# Tuning an antibody against a bacterial Nudix domain

The target is a bacterial Nudix hydrolase domain-containing protein: MTPRVSCVFVCHDGGGEILLAKRSVRARDEPGTWDTGAGALEFGETFEQAVTREVGEEYGTAAHAIELLGVRNVLRPGSHWVALVFSVRVERAAVVNGEPHKFDELGWFRLDALPHPLHSQLPASLALLSRPAQG

The starting binder is an antibody Fv: VH: DVQLVESGGGLVQPGGSRKLSCAASGFDLSGYDMHWVRQAPEKGLEWVAYIIMFTDEKYYADTVKGRFTISRDNPKNTLFLQMTSLRSEDTAMYYCARATIKNFELGFIMDVWGAGTTVTVSS VL: DIQLTQSPASLAVSLGQRVTISCRASESLSRRGNNFLQWYQQKPGQPPKLLIYAASNLESGVPARFSGSGSGTDFSLNIHPVEEDDIAMYFCQQNLKLPLTFGGGTKLEIK

In silico complex, binder last:
């Protein structure tokens, strides 16, 4: 087993709200929880290519202002992911649920009014929004 | 009805210790970045430390690193600053402040401040 | 560390006049078209109060006679017309890099 690389994207509307998706009740892991979108980095992709592709697949829209917020080393029973976490601006009116078998619902939320329950990894991903730019 | 109230200031000898508290009401402090900022008498403002929303990751100004510890008790909605090895240069009004997002491209902005509590370090 | 230099250090003006306070940064506070600079007001005996965020955005509840402008390393706070309630210290503050830093302040008095 080798670690895999995930691109996690915190999509926002250019204002103060983020886009979250409610994981399907049929999800293998943490069903019915709210999380960001994410997808595996494929061989030969740049990070921007991977984020652009996954935002298009999951939300049906273009990705803008892609910025790496940080890297998380995520160890769980039976899995090891290196999660690259990005902020991404999307056009709110253009967002659709591109994967309705994976997501039961999409929603826009302020950080001080998040839905419940949250995916166990979401708080750590959102905390990366608080780090000032380094350099 | 958002409010921050600091307490725990007072007179302390050099080398001494003091723990400041900041009680939050009208919001849940666990979902915000929380800061300490100080102001020496008739001087400017100096950022001291902050603790990141949702997690307990912490950052300190070099002038206090190793001597001060920021922490919070989320069930009690209270922020703390544990100060040790106090020096005369630490004499100041200490403010807690809440930081929020106006727009994700603008970073976090301190929008609500408490009234402050004074720490005086004097022999 | 990013240094912020305010001028003037103090001033006294008549009611109804225009005031301009300058803030200069030791390096650019602009990134991808956004300005990482705030203005705070601190009235005597009170904590700082947010007036302007991101150089030019007026915080909710702040009177329209306050405005901010600038980009890069040069920023200004403008007050017009000046009212007696504006007697205060004014500070600029940057949030681009740690440590967060403030200008030295400008004291406004009424003649």
């Amino acid at each position: 087993m080798t670690p895999r690389v995930s691109c996690v994207f915190v999509c926002h509307d250019g204002g103060g709200e983020i886009l979250l998706a409610k994981r399907s009740v049929r999800a293998r892991d943490e069903p019915g929880t709210w999380d960001t979108g994410a997808g595996a980095l494929e061989f030969g992709e740049t990070f921007e290519q991977a984020v652009t592709r996954e935002v298009g697949e999951e939300y049906g829209t273009a990705a803008h202002a892609i910025e790496l917020l940080g890297v998380r080393n995520v160890l769980r029973p039976g899995s090891h992911w290196v999660a690259l976490v990005f902020s991404v601006r999307v056009e709110r009116a253009a967002v659709v649920n591109g994967e309705p078998h994976k997501f039961d619902e999409l929603g826009w939320f302020r950080l001080d009014a998040l839905p419940h329950p949250l995916h166990s990894q979401l708080p750590a991903s959102l905390a990366l929004l608080s780090r000032p730019a380094q350099g | 009805d958002v409010q921050l109230v600091e307490s725990g200031g007072g007179l302390v000898q050099p080398g001494g210790s003091r723990k400041l508290s900041c009680a939050a009401s009208g919001f849940d402090l666990s979902g915000y970045d929380m800061h300490w900022v100080r102001q020496a008498p008739e001087k400017g403002l100096e950022w001291v430390a902050y603790i990141i929303m949702f997690t307990d990751e912490k950052y300190y100004a070099d002038t206090v690193k190793g001597r001060f510890t920021i922490s919070r008790d989320n069930p009690k909605n209270t922020l703390f600053l544990q100060m040790t090895s106090l020096r005369s240069e630490d004499t100041a009004m200490y403010y807690c402040a809440r930081a929020t997002i106006k727009n994700f491209e603008l970073g976090f902005i301190m929008d609500v401040w408490g009234a402050g509590t004074t720490v005086t370090v004097s022999s | 560390d990013i240094q912020l230099t305010q001028s003037p250090a103090s001033l006294a003006v008549s009611l109804g006049q225009r005031v301009t306070i300058s803030c200069r940064a030791s390096e650019s506070l602009s990134r991808r078209g956004n300005n990482f600079l705030q203005w705070y007001q601190q009235k005597p005996g009170q904590p700082p109060k947010l007036l302007i965020y991101a150089a030019s955005n007026l915080e909710s509840g702040v009177p329209a006679r306050f405005s901010g402008s600038g980009s890069g390393t040069d920023f200004s706070l403008n007050i017009h017309p000046v009212e007696e309630d504006d007697i205060a210290m004014y500070f600029c503050q940057q949030n681009l890099k740690l440590p967060l830093t403030f200008g030295g302040g400008t004291k406004l008095e009424i003649k």

The target site centres on a helix carrying Leu126, Ala127, Leu129 and Ser130, followed by a loop with Arg131 and Pro132. Two more loops supply Gly14 to Gly16 and Leu111 to Leu114, while strands contribute His12, Ile18 and Glu67. The antibody's heavy chain covers most of this surface, and its light chain reaches Glu67 and the target's tail.

All structures, and all gains or losses in binding, are computed predictions rather than measurements. Each variant is compared with the template, the best design so far. Numbering runs sequentially along each chain, without an antibody scheme.

## Heavy-chain Phe104 to glutamate

Glutamate in place of heavy-chain Phe104 underperforms badly in silico. The phenylalanine, in CDR-H3, rests against target residues including His12, Ile18, Leu111 and Leu129, and forms a backbone hydrogen bond with Gly15. The variant has no reliable bound structure, probably because burying a charge in this greasy patch is costly. The template stays.

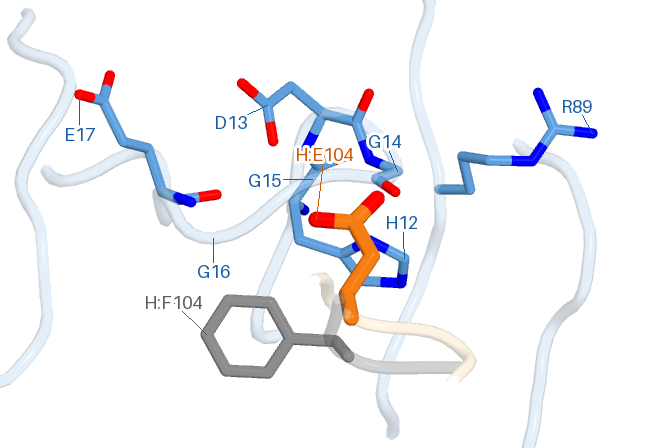
Heavy-chain Phe104 (gray) and its glutamate replacement (orange), overlaid on the earlier pose, with target His12 to Glu17 and Arg89 in blue. Each close-up shows one of several predicted models, with close polar atoms joined by dashes; the text goes by what most predictions agree on, which may be fewer bonds.

## Heavy-chain Met53 to tyrosine, light-chain Arg32 to asparagine

With tyrosine in place of heavy-chain Met53 and asparagine in place of light-chain Arg32, the variant falls far below the template in silico. The methionine touches target Leu111 and Leu129, and the arginine forms a salt bridge with Glu67. This variant cannot be placed with confidence. A rigid ring may crowd the leucines, or the lost charge may matter, but neither change is tested alone. Both are dropped.

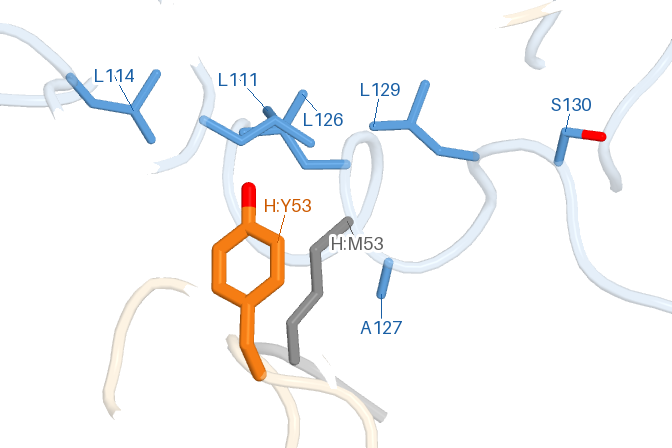
Tyrosine in place of heavy-chain Met53, near target Leu111, Ala127 and Leu129.

## Heavy-chain Asp33 to asparagine, Ile52 to glutamate

Asparagine in place of heavy-chain Asp33, together with glutamate in place of Ile52, outperforms the template in silico. Position 33 shifts its hydrogen bond from the side chain of target Ser130 to its backbone. Position 52 keeps touching Ala127 but leaves Ser130. Heavy-chain Phe54 and Ile101 gain contact with target Leu111, though Met53 and Phe108 lose Leu129. The pair may help by letting the loops resettle, and both changes enter the template.

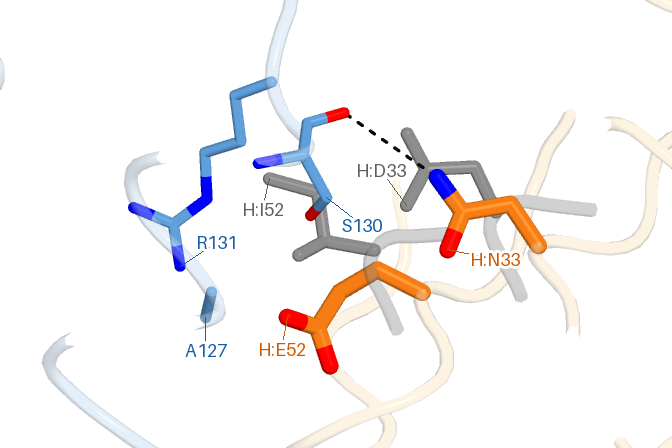
Heavy-chain Asp33 to asparagine and Ile52 to glutamate, with target Ala127, Ser130 and Arg131.

## Heavy-chain Asn33 to aspartate, Phe108 to leucine

Aspartate in place of heavy-chain Asn33 and leucine in place of Phe108 make a variant that underperforms in silico. The aspartate bonds to the side chain of target Ser130 again instead of its backbone. The smaller leucine reaches Ser130 but misses Leu111, which the ring covers. Light-chain Arg32 also loses its salt bridge to target Glu67. Either change could be responsible, and neither is kept.

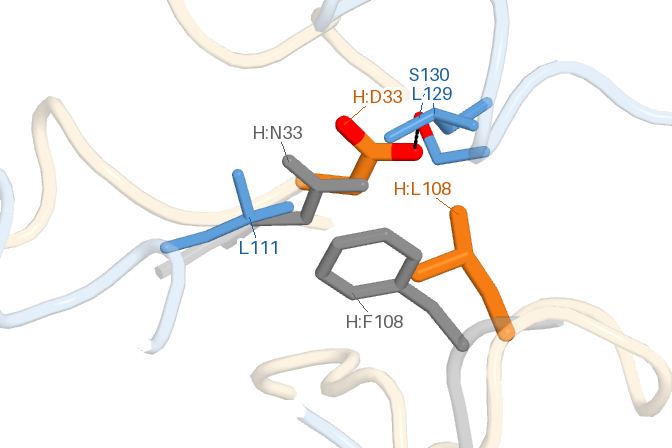
Heavy-chain Asn33 to aspartate and Phe108 to leucine, with target Leu111, Leu129 and Ser130.

## Heavy-chain Met53 to leucine, light-chain Arg31 to lysine

The template is outperformed in silico by a variant with leucine in place of heavy-chain Met53 and lysine in place of light-chain Arg31. Leucine keeps the contact with target Leu111 and adds Ala127. The arginine has drifted to the edge of target Glu67, whereas lysine forms a salt bridge with it. Heavy-chain Asn33 also gains a second hydrogen bond to target Ser130. Snugger packing and better charge pairing could both contribute, and the two changes carry forward.

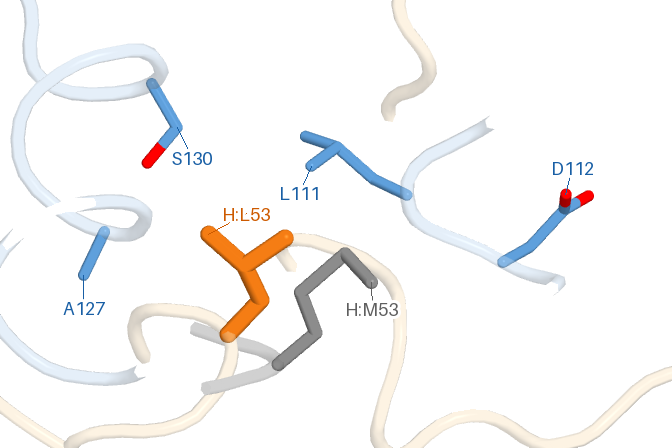
Leucine in place of heavy-chain Met53, near target Leu111 and Ala127.

## Heavy-chain Tyr32 to leucine

Leucine in place of heavy-chain Tyr32 underperforms by a wide margin in silico. Tyrosine both lies against target Asp112 and hydrogen-bonds to it, while leucine can only touch it. Heavy-chain Asn33 also loses one bond to target Ser130, and Phe54 slips off Leu111. The tyrosine's hydroxyl and ring probably help position the neighbouring loops, so it stays.

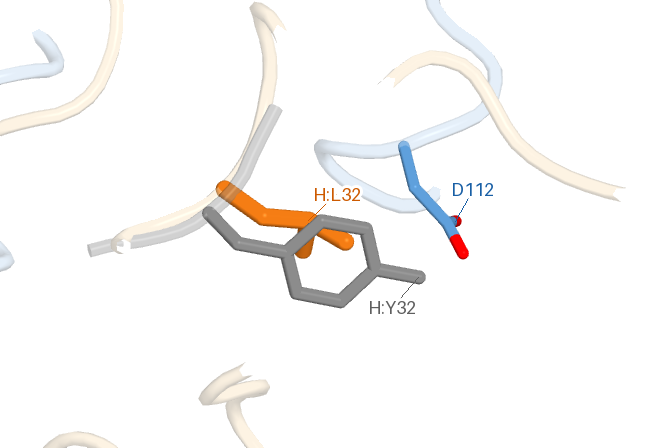
Leucine in place of heavy-chain Tyr32, beside target Asp112.

## Heavy-chain Gly31 to threonine

In silico, threonine in place of heavy-chain Gly31 outperforms the template. Glycine makes no lasting contact, but threonine settles against target Asp112. A small polar side chain seems to fill spare room beside that acid without disturbing other contacts. The template now includes it.

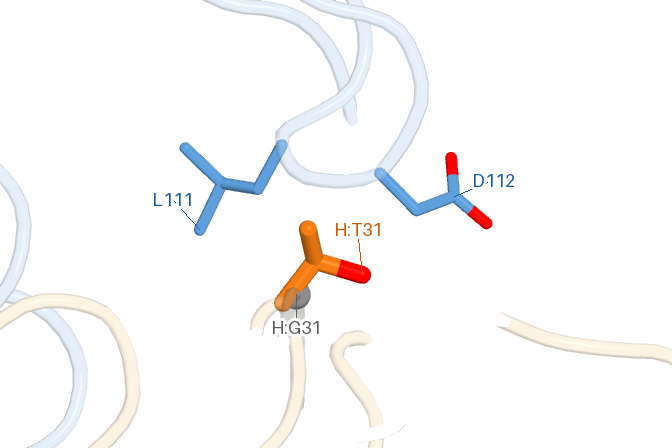
Threonine in place of heavy-chain Gly31, with target Leu111 and Asp112.

## Heavy-chain Asn33 to glycine, Tyr59 to aspartate

Glycine in place of heavy-chain Asn33 and aspartate in place of Tyr59 underperform severely in silico. Glycine gives up both hydrogen bonds to target Ser130. The tyrosine leans on and hydrogen-bonds to target Arg131, but aspartate, despite its complementary charge, is apparently too short to engage it. Heavy-chain Tyr50 and Glu57 make new polar contacts with these two target residues, evidently without compensating. The template is unchanged.

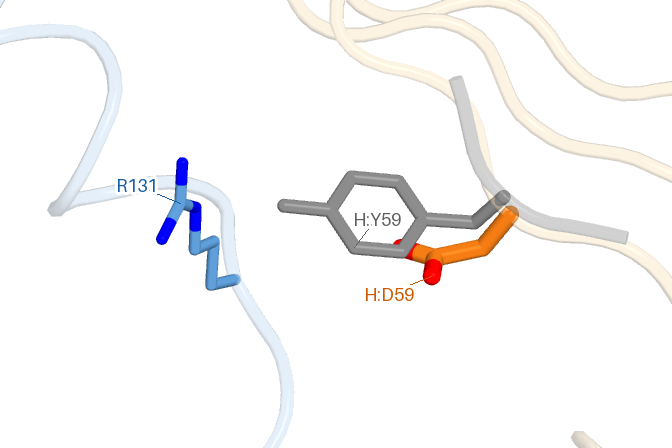
Aspartate in place of heavy-chain Tyr59, with target Arg131.

## Heavy-chain Thr31 to asparagine, Tyr59 to tryptophan, Ile101 to glutamine

This variant puts asparagine in place of heavy-chain Thr31, tryptophan in place of Tyr59 and glutamine in place of Ile101, and it heavily underperforms in silico. Position 31 loses target Asp112. Tryptophan touches Arg131 and Gln134 but lacks tyrosine's hydrogen bond. Glutamine reaches Leu111, where isoleucine only grazes Gly16. Heavy-chain Asn33 also loses both bonds to target Ser130. The new packing seems a poor trade for these losses, and all three changes are discarded.

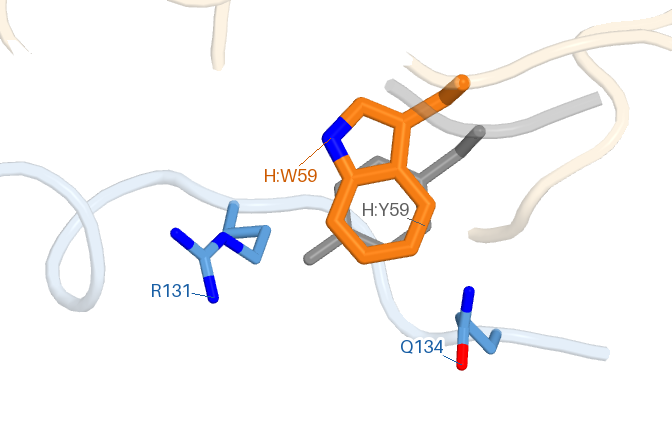
Tryptophan in place of heavy-chain Tyr59, with target Arg131 and Gln134.

## Heavy-chain Asp28 to threonine

Threonine in place of heavy-chain Asp28 performs on a par with the template in silico. Neither residue makes steady contact with the target, which probably explains why removing the charge matters so little. Aspartate remains.

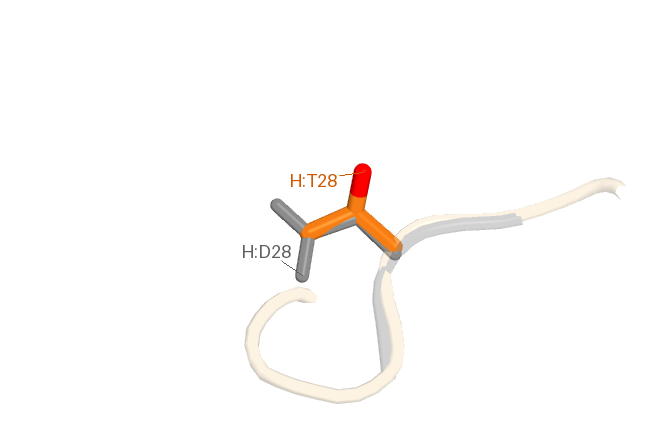
Threonine in place of heavy-chain Asp28, with no target residue close enough to draw.

## Heavy-chain Phe104 to tyrosine, light-chain Leu98 to histidine

With tyrosine in place of heavy-chain Phe104 and histidine in place of light-chain Leu98, the variant underperforms in silico. Tyrosine retains all of phenylalanine's contacts, and histidine keeps leucine's contact with target Pro132 and backbone bond to Ala133. Elsewhere, heavy-chain Tyr50 and Tyr59 lose packing against target Pro132 and Arg131. The contacts offer no clear cause, though both changes add polarity against nonpolar surfaces. Neither is adopted.

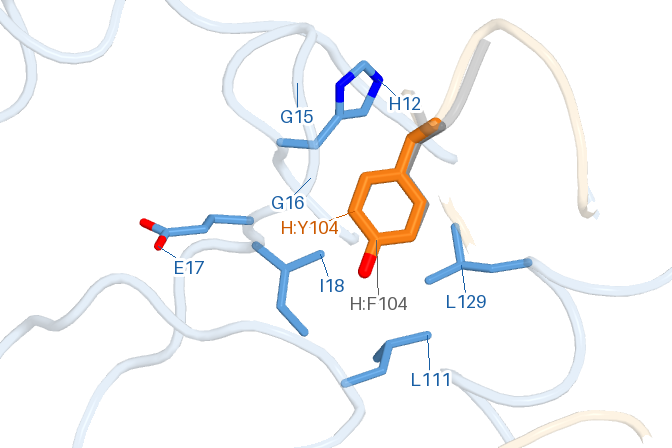
Tyrosine in place of heavy-chain Phe104, among target His12, Gly15, Ile18, Leu111 and Leu129.

## Heavy-chain Lys102 to histidine

Histidine in place of heavy-chain Lys102 roughly matches the template in silico. Both residues merely brush target Gly15 and Gly16, so this side chain seems to contribute little. Heavy-chain Phe108 gains contact with target Leu129, to no evident benefit. The template keeps lysine.

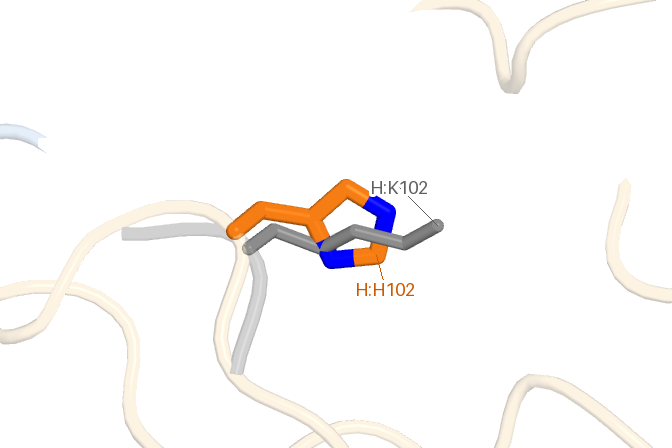
Histidine in place of heavy-chain Lys102, with no target residue near enough to show.

## Heavy-chain Tyr50 to phenylalanine, Glu52 to tryptophan, light-chain Lys97 to arginine

Phenylalanine in place of heavy-chain Tyr50, tryptophan in place of Glu52 and arginine in place of light-chain Lys97 together underperform sharply in silico. Position 50 loosens its contact with target Pro132, while position 97 still touches Ala133. Tryptophan spreads over target Ala127 and Ser130 to Pro132, but forfeits the salt bridge that Glu52 now makes with Arg131. Heavy-chain Asn33 loses both bonds to target Ser130, and Leu53 leaves Ala127. The bulky ring may displace these neighbours, although its effect is not isolated. The template stands.

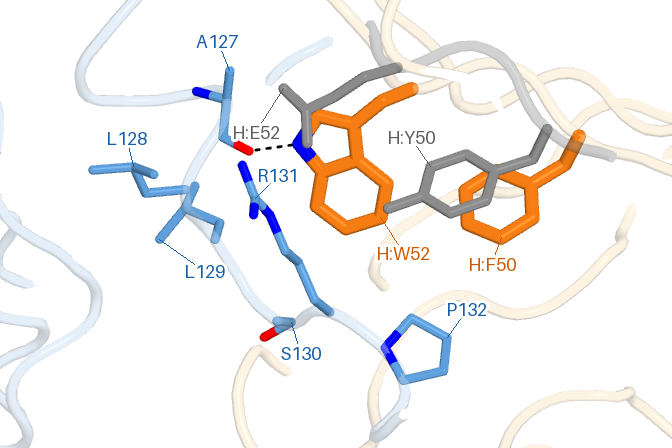
Heavy-chain Tyr50 to phenylalanine and Glu52 to tryptophan, along target Ala127 to Pro132.

## Heavy-chain Asn103 to serine, Phe104 to valine, light-chain Leu96 to glutamine

A variant with serine in place of heavy-chain Asn103, valine in place of Phe104 and glutamine in place of light-chain Leu96 outperforms the template in silico. Serine preserves the hydrogen bond to the backbone of target Gly14. Valine keeps His12 and the backbone bond to Gly15 but surrenders the ring's other contacts. Glutamine loses leucine's backbone bond to target Ala133, and heavy-chain Asn33 loses its bond to the Ser130 backbone.

Meanwhile, heavy-chain Ile101 moves onto target Gly16 and Leu111, and Phe108 onto Leu129. Smaller residues may let CDR-H3 sit closer, with neighbours covering the vacated patch. No single change can take the credit, and all three are kept.

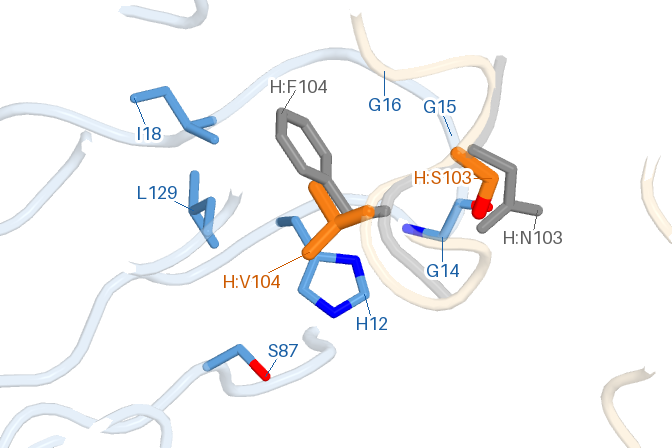
Heavy-chain Asn103 to serine and Phe104 to valine, with target His12, Gly14 to Gly16, Ile18 and Leu129.

## The resulting design

This last variant is the best overall, with a confidently modelled interface, and it far outperforms the starting antibody in silico: VH: DVQLVESGGGLVQPGGSRKLSCAASGFDLSTYNMHWVRQAPEKGLEWVAYIELFTDEKYYADTVKGRFTISRDNPKNTLFLQMTSLRSEDTAMYYCARATIKSVELGFIMDVWGAGTTVTVSS VL: DIQLTQSPASLAVSLGQRVTISCRASESLSKRGNNFLQWYQQKPGQPPKLLIYAASNLESGVPARFSGSGSGTDFSLNIHPVEEDDIAMYFCQQNQKLPLTFGGGTKLEIK

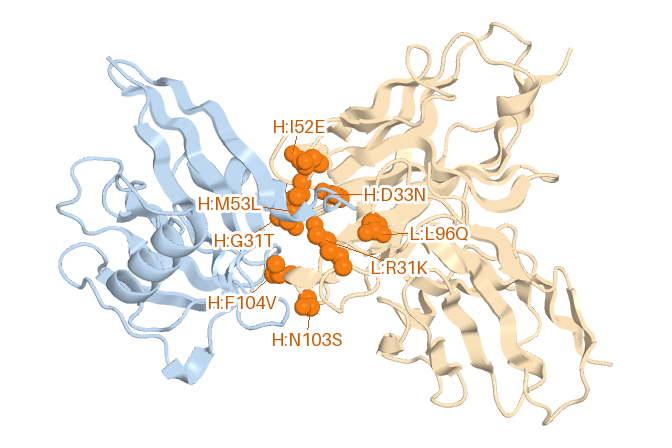
The final complex, with the target pale blue, the binder pale orange and side chains that differ from the start as orange spheres.

## What this target wants

The predictions favor specific polar partners around a nonpolar centre. Target Asp112 suits heavy-chain Tyr32, with a small threonine at 31. Target Ser130 pairs with heavy-chain Asn33, and Arg131 with Glu52 and Tyr59. Target Glu67 is met by positive side chains at light-chain 31 and 32.

In the centre, the favored design uses hydrophobic heavy-chain Leu53, Phe54, Ile101 and Phe108 to cover the target's helix and Leu111. Heavy-chain 103 and 104 hold the backbone of target Gly14 and Gly15 and can be small, with 104 nonpolar. Light-chain Leu98 covers target Pro132, while heavy-chain 28 and 102 tolerate the changes tried.

The predictions argue most directly against glutamate at heavy-chain 104 and leucine at 32. Combined changes also caution against bulky rings at heavy-chain 52 and 53, and against gaining packing at the expense of the polar contacts with target Ser130 and Arg131.